User: The target is UPF0386 protein HNE_3437 from Hyphomonas neptunium.

Target sequence: MDISRAEQRILHLLAQGGRIDLVRDEAGKLTDAHCYSRDGWRYTGLDMALFRKLKRRRTIASERGQPYRITRRGLQLVRSQPDNC

Starting binder: GEEREAYRLLRPRFDEAERYYREGLREELYQIADAITDRLEELADSGDGARSRAARAFISALLAEQGLSAEAYDRLDEVTPAEFLEFLGRRFR

Predicted starting complex, target first:
């Protein structure tokens, strides 16, 4: 399974220890997904469409709801991509 | 119907969500709601025919109750925890 550059960037951050948190408004409506690096910096390239796609591909999962972390499938996909380093 | 089988399968999680809602435990409610959504989507996509059919029937009934397309499974996470709990009480009580 091939992944887009946008997906790869997010999965790479998660593979380094990052996470995804979900954001809800006052009424409890899901409004956003925020990606954080291991060091706590917010990566702004994630939106809800990408979050849902990563979840459908089973490349991210949570234990009992947020935070979401990379799965074994996600790690395998990241490691199968070209690496310039 | 088959949606009741999904209710039975997930009942412990639904009971937990109802408790968090009653007790005003907002963060706990949101976490379990995320987990319930994930589990329903996982079951709907699984190769387990009976459980997959039950999950799809449950999601379809919930979406229809919210005025959404019964086949728009990717919109399940648009249902708020309060709306979800109202559906459970109306449909399964």
């Amino acid at each position: 399974m091939d992944i887009s550059r946008a997906e790869q960037r997010i999965l790479h951050l998660l593979a380094q220890g990052g996470r995804i948190d979900l954001v809800r408004d006052e009424a409890g409506k899901l409004t956003d997904a925020h990606c954080y690096s291991r060091d706590g910096w917010r990566y702004t390239g994630l939106d809800m469409a990408l979050f849902r796609k990563l979840k459908r591909r089973r490349t991210i999962a949570s234990e009992r709801g947020q935070p979401y972390r990379i799965t074994r499938r996600g790690l395998q996909l990241v490691r199968s991509q070209p690496d310039n380093c | 119907g088959e949606e009741r089988e999904a209710y039975r399968l997930l009942r412990p999680r639904f009971d937990e969500a109802e408790r968090y809602y009653r007790e005003g435990l907002r963060e706990e409610l949101y976490q379990i709601a995320d987990a319930i959504t994930d589990r329903l989507e996982e079951l709907a996509d699984s190769g387990d025919g009976a459980r997959s059919r039950a999950a799809r029937a449950f999601i379809s009934a919930l979406l229809a109750e919210q005025g959404l397309s019964a086949e728009a499974y990717d919109r399940l996470d648009e249902v708020t925890p309060a709306e979800f709990l109202e559906f459970l009480g109306r449909r399964f009580r």

Advisor: All structures and binding outcomes discussed here are computer predictions, not measurements.

User: What does E42Q do in the binder's second helix?

Advisor: It is predicted to impair binding. Glu42 only grazes the target's Arg58. Gln42 sits against it more fully, and the binder's Asp34 gains contact with target Gly65, but losing a negative charge beside an arginine may outweigh both. The starting design remains the current lead.

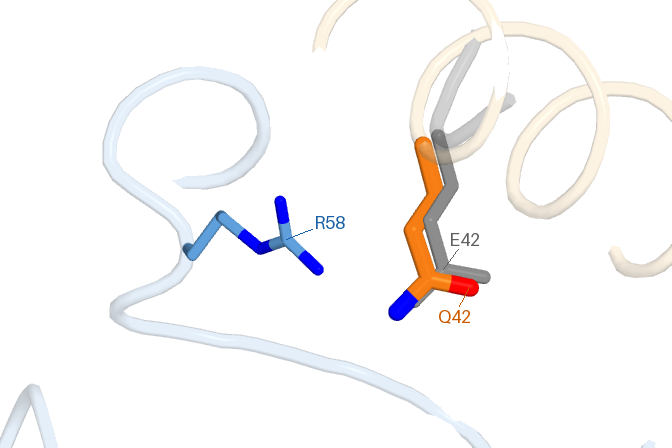
E42Q beside target Arg58, with the old side chain gray, the new one orange and target residues blue. Here and below, any dashes link polar atoms that lie close in one sampled model; the text goes by what most predictions agree on, which may be fewer bonds.

User: And Q31R, earlier in that helix?

Advisor: Predicted binding is essentially unchanged, so the lead stays. Gln31 hydrogen-bonds to the backbone of target Gln66, whereas Arg31 just brushes the loop from Arg64 to Gln66. That bond appears dispensable.

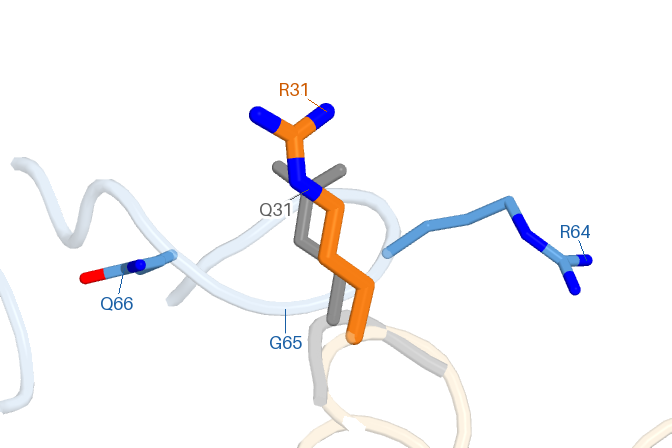
Q31R with target Arg64, Gly65 and Gln66.

User: What about D38S, also in helix 2?

Advisor: This variant ranks far lower. Asp38 forms a salt bridge with target Lys55 and both hydrogen-bonds to and rests against target Tyr68. Serine, shorter and uncharged, probably cannot hold both partners, and the binder is no longer placed reliably.

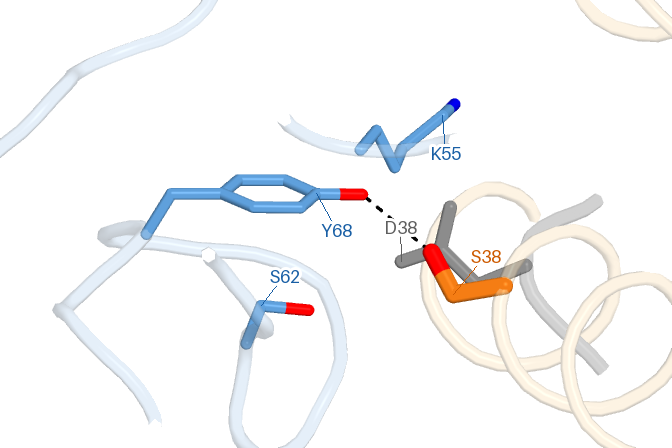
D38S with target Lys55, Ser62 and Tyr68.

User: How do Y30E and Q31E fare together?

Advisor: They are predicted to destabilize the complex severely, leaving its arrangement uncertain. The pair removes the Tyr30 ring from target Arg24 and Gly28, and replaces the amide that bonds to target Gln66. Either loss could be responsible.

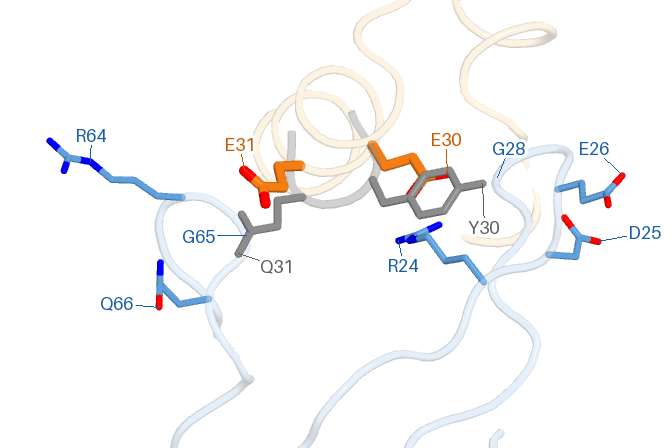
Y30E and Q31E near target Arg24, Gly28 and Gln66.

User: What happens with P81I, in helix 4?

Advisor: It is a much poorer predicted binder, with no dependable docking. Pro81 lies against target Arg24 and Gly28. Branched isoleucine may not fit there, or the helix may need proline's rigidity at its start.

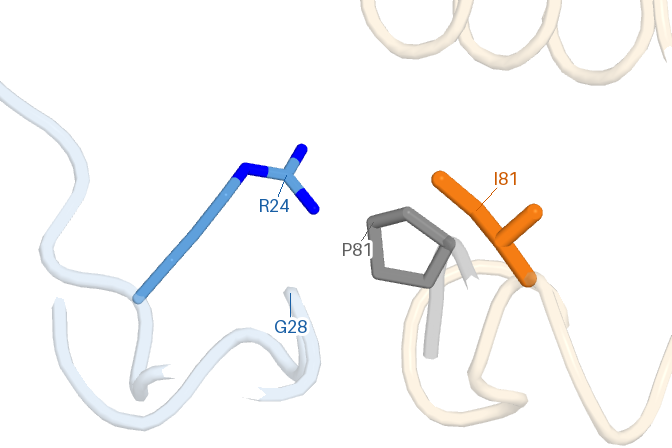
P81I with target Arg24 and Gly28.

User: And T80Q, in the loop just before it?

Advisor: This substitution is predicted to impair binding sharply. Thr80 nestles against the target's loop at Gly28 and Lys29. The variant's position is unresolved, but the longer glutamine may crowd that close approach.

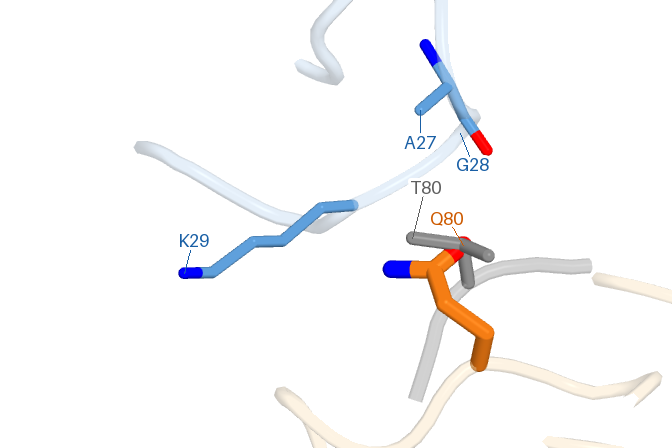
T80Q with target Ala27, Gly28 and Lys29.

User: What does Q31F do?

Advisor: It ranks far lower, with no trustworthy binding arrangement. Phenylalanine cannot hydrogen-bond to target Gln66, but since Arg31 loses that bond harmlessly, the bulky, rigid ring is the likelier problem.

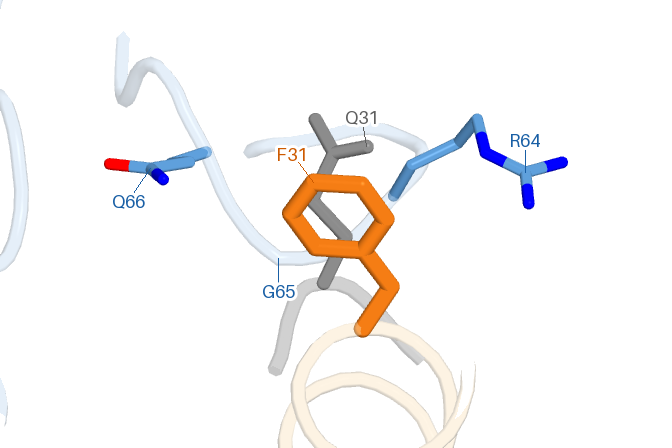
Q31F with target Arg64, Gly65 and Gln66.

User: Suppose Q31R is combined with D45W, both in helix 2?

Advisor: The pair is predicted to improve binding and becomes the current lead. Arg31 now keeps the hydrogen bond to the target's Gln66 backbone. Asp45's salt bridge with target Arg58 gives way to Trp45 lying against target Arg56. The binder's Arg75 also meets target Arg52, despite their like charges. Q31R alone was neutral, which points to tryptophan or the combination, but D45W is not tested alone.

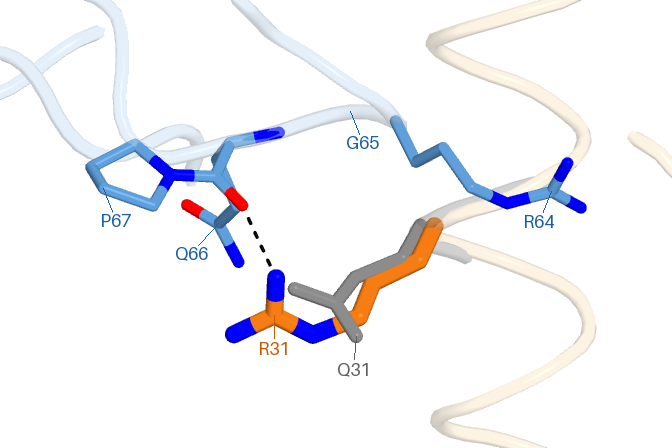
The Q31R substitution beside target residues Arg64 to Pro67.

User: What about D77E, in the loop before helix 4?

Advisor: It is predicted to destabilize the complex greatly, and the binder finds no clear placement. Asp77 touches target Leu30 and forms a salt bridge with target Arg52. Glutamate keeps the charge, so its extra length is the probable fault.

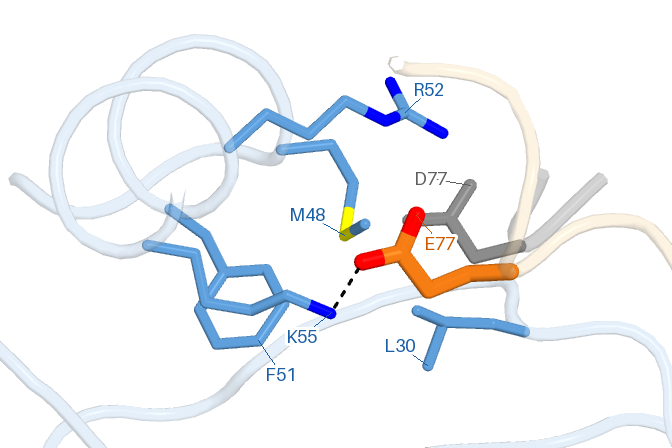
D77E with target Leu30, Arg52 and Lys55.

User: And D34I, in helix 2?

Advisor: This is a better predicted binder and takes over as the current lead. Asp34 touches target Leu22 and pairs with target Arg24. Ile34 gives up that salt bridge but fits against Leu22, Gly65 and Tyr68, while the binder's Arg31 settles onto Gly65. Covering this largely nonpolar patch seems worth more than the charge pair.

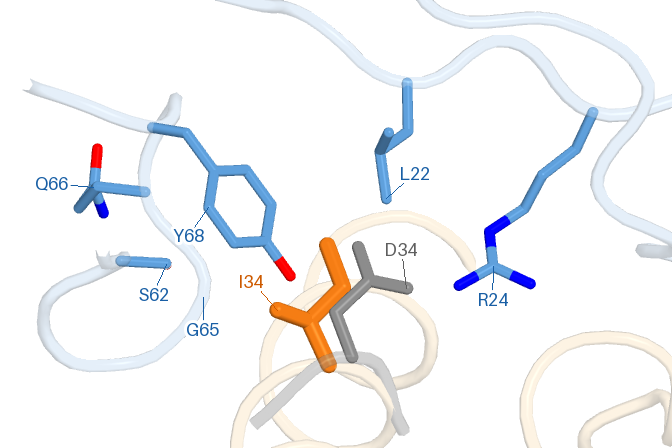
D34I with target Leu22, Arg24, Gly65 and Tyr68.

User: What if W45D restores the aspartate?

Advisor: The variant ranks about level, so Trp45 stays. Contact with target Arg56 is exchanged for the salt bridge with Arg58, and the binder's Asp74 gains a backbone hydrogen bond with target Arg52. Tryptophan is apparently not essential in this background.

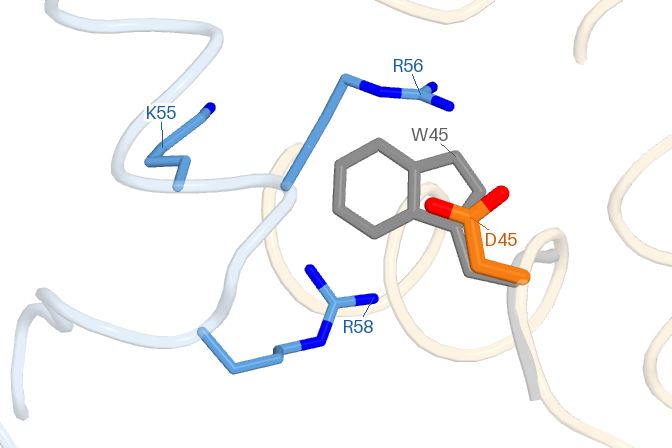
W45D with target Lys55, Arg56 and Arg58.

User: How about D38Y with E41Q, a helical turn apart?

Advisor: Together they are predicted to impair binding heavily, and the docking becomes unreliable. Both salt bridges to target Lys55 are removed, and a large ring replaces Asp38 beside target Tyr68. The serine result makes position 38 a suspect, though this variant cannot separate the two.

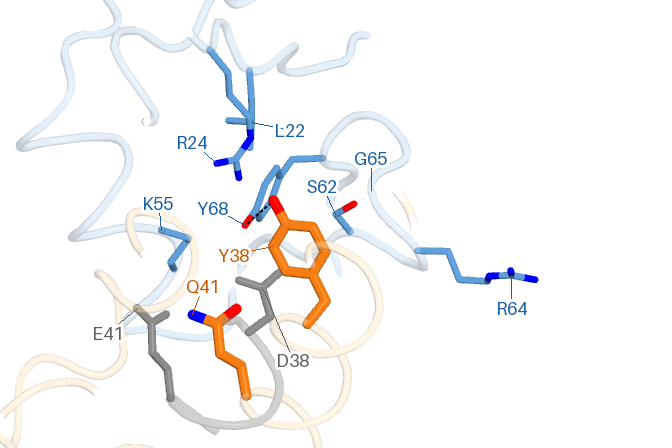
D38Y and E41Q with target Lys55 and Tyr68.

User: And Y30N with R31K?

Advisor: That variant ranks lower. Lys31 touches target Gly65 as Arg31 does, while Asn30 keeps target Arg24 but loses Gly28. The smaller footprint at position 30 is a plausible cause, although neither substitution is isolated.

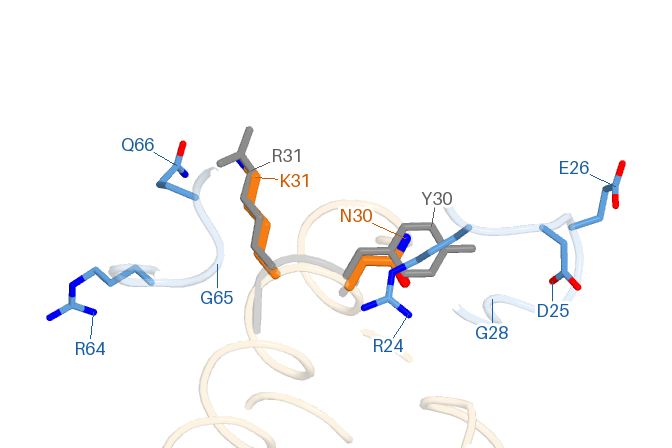
Y30N and R31K with target Arg24, Gly28 and Gly65.

User: What does E42P do?

Advisor: It makes a far poorer predicted binder, without a credible bound position. In the current lead, Glu42 forms a salt bridge with target Arg58. Proline removes that charge and probably distorts helix 2 as well.

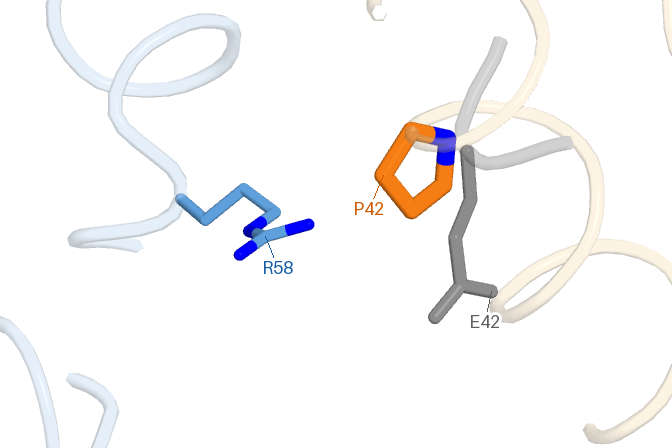
E42P with target Arg58.

User: What about R31G plus D77N?

Advisor: They are predicted to destabilize the complex. Gly31 only skims target Arg64 and Gly65. Asn77 touches target Leu30 and Met48, but both it and the binder's Glu78 lose their salt bridges to target Arg52. New contacts, including binder Glu16 pairing with target Arg64, apparently fail to compensate. Either the lost charge or glycine's weak helix propensity could be to blame.

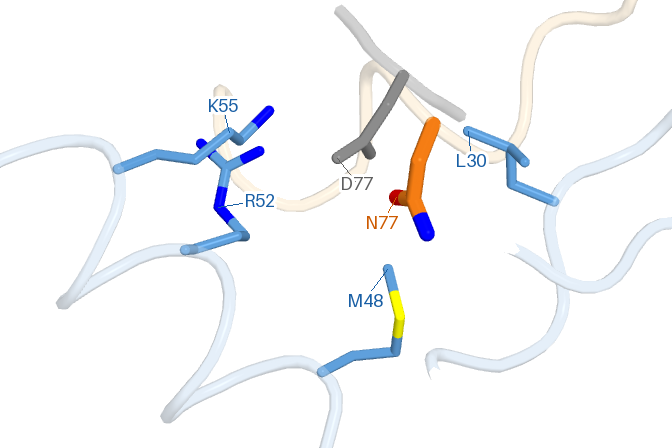
The D77N substitution with target Leu30, Met48 and Arg52.

User: And R31I?

Advisor: It ranks lower. Ile31 meets target Gly65 just as arginine does, and the binder's Asp74 gains a backbone hydrogen bond with target Arg52, so the contacts do not explain the drop. As with phenylalanine, a hydrophobic side chain may suit this spot poorly.

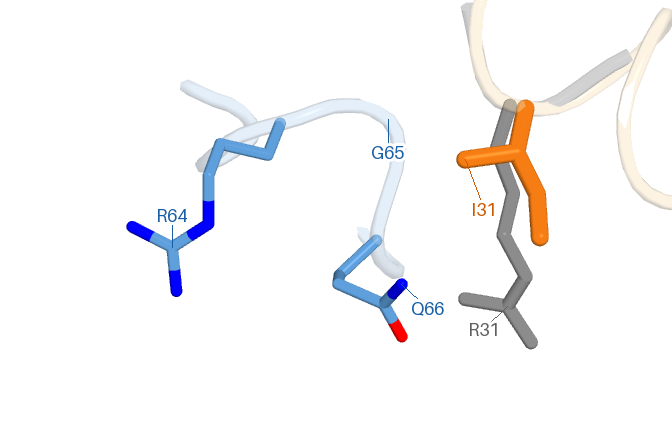
R31I with target Arg64, Gly65 and Gln66.

User: What does E41Q do by itself?

Advisor: It is predicted to improve binding, and becomes the current lead. The salt bridge from Glu41 to target Lys55 turns into a hydrogen bond. With the binder's Asp38 already pairing with that lysine, a neutral partner may avoid crowding negative charges. This also points to D38Y as the damaging half of the earlier pair.

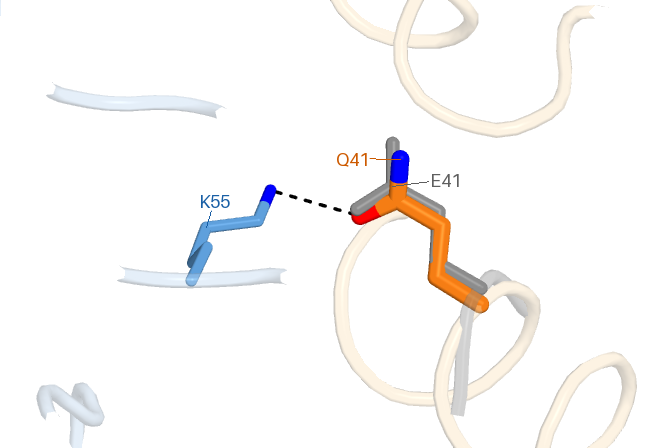
E41Q with target Lys55.

User: What if R31Q brings glutamine back?

Advisor: Predicted binding holds steady, and Arg31 is kept. Both side chains lie against target Gly65, so the positive charge seems unnecessary.

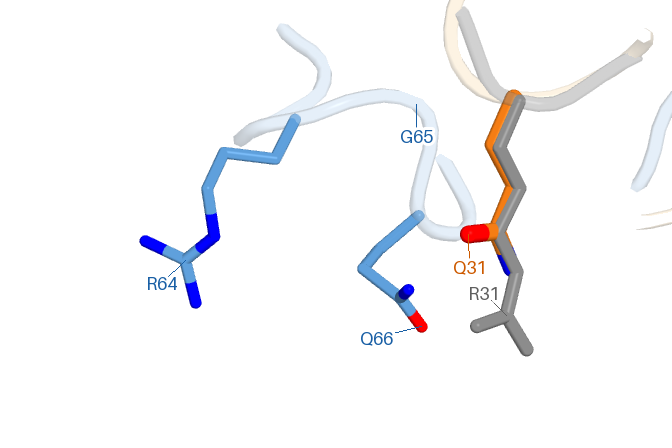
R31Q with target Arg64, Gly65 and Gln66.

User: Which design is best overall?

Advisor: The one carrying Q31R, D34I, E41Q and D45W. It is a far better predicted binder than the start, with a confidently modelled interface.

Final binder: GEEREAYRLLRPRFDEAERYYREGLREELYRIAIAITDRLQELAWSGDGARSRAARAFISALLAEQGLSAEAYDRLDEVTPAEFLEFLGRRFR

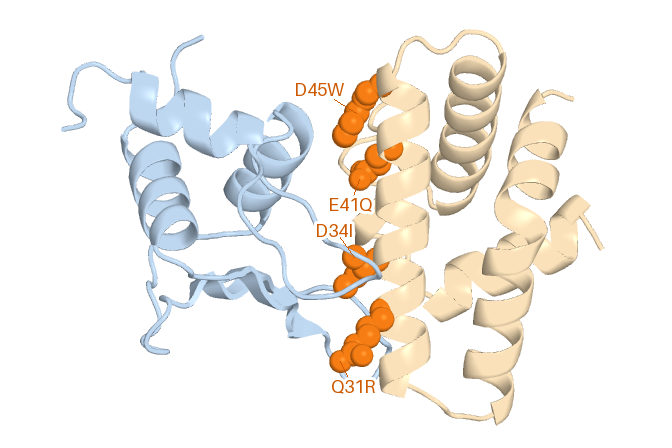
The final complex, with the target pale blue, the binder pale orange and the side chains that differ from the start as orange spheres.

User: So what does this target want from a binder?

Advisor: The predictions favor short acidic side chains at two binder positions: Asp38 against the target's Lys55 and Tyr68, and Asp77 against its Leu30 and Arg52, supported by binder Glu78. In helix 2, they favor hydrophobic Ile34 over target Leu22, Gly65 and Tyr68, and neutral, polar Gln41 beside target Lys55.

Near target Gly28, they favor keeping the binder's compact Thr80 and, less certainly, aromatic Tyr30. Binder Pro81 and Glu42 also look worth keeping, although neither is among the final design's main contacts. Position 31 accepts arginine or glutamine, and position 45 tryptophan or aspartate.

The predictions disfavor serine or a large ring at 38, longer side chains at 77 or 80, isoleucine at 81, phenylalanine or isoleucine at 31, and glutamine or especially proline at 42.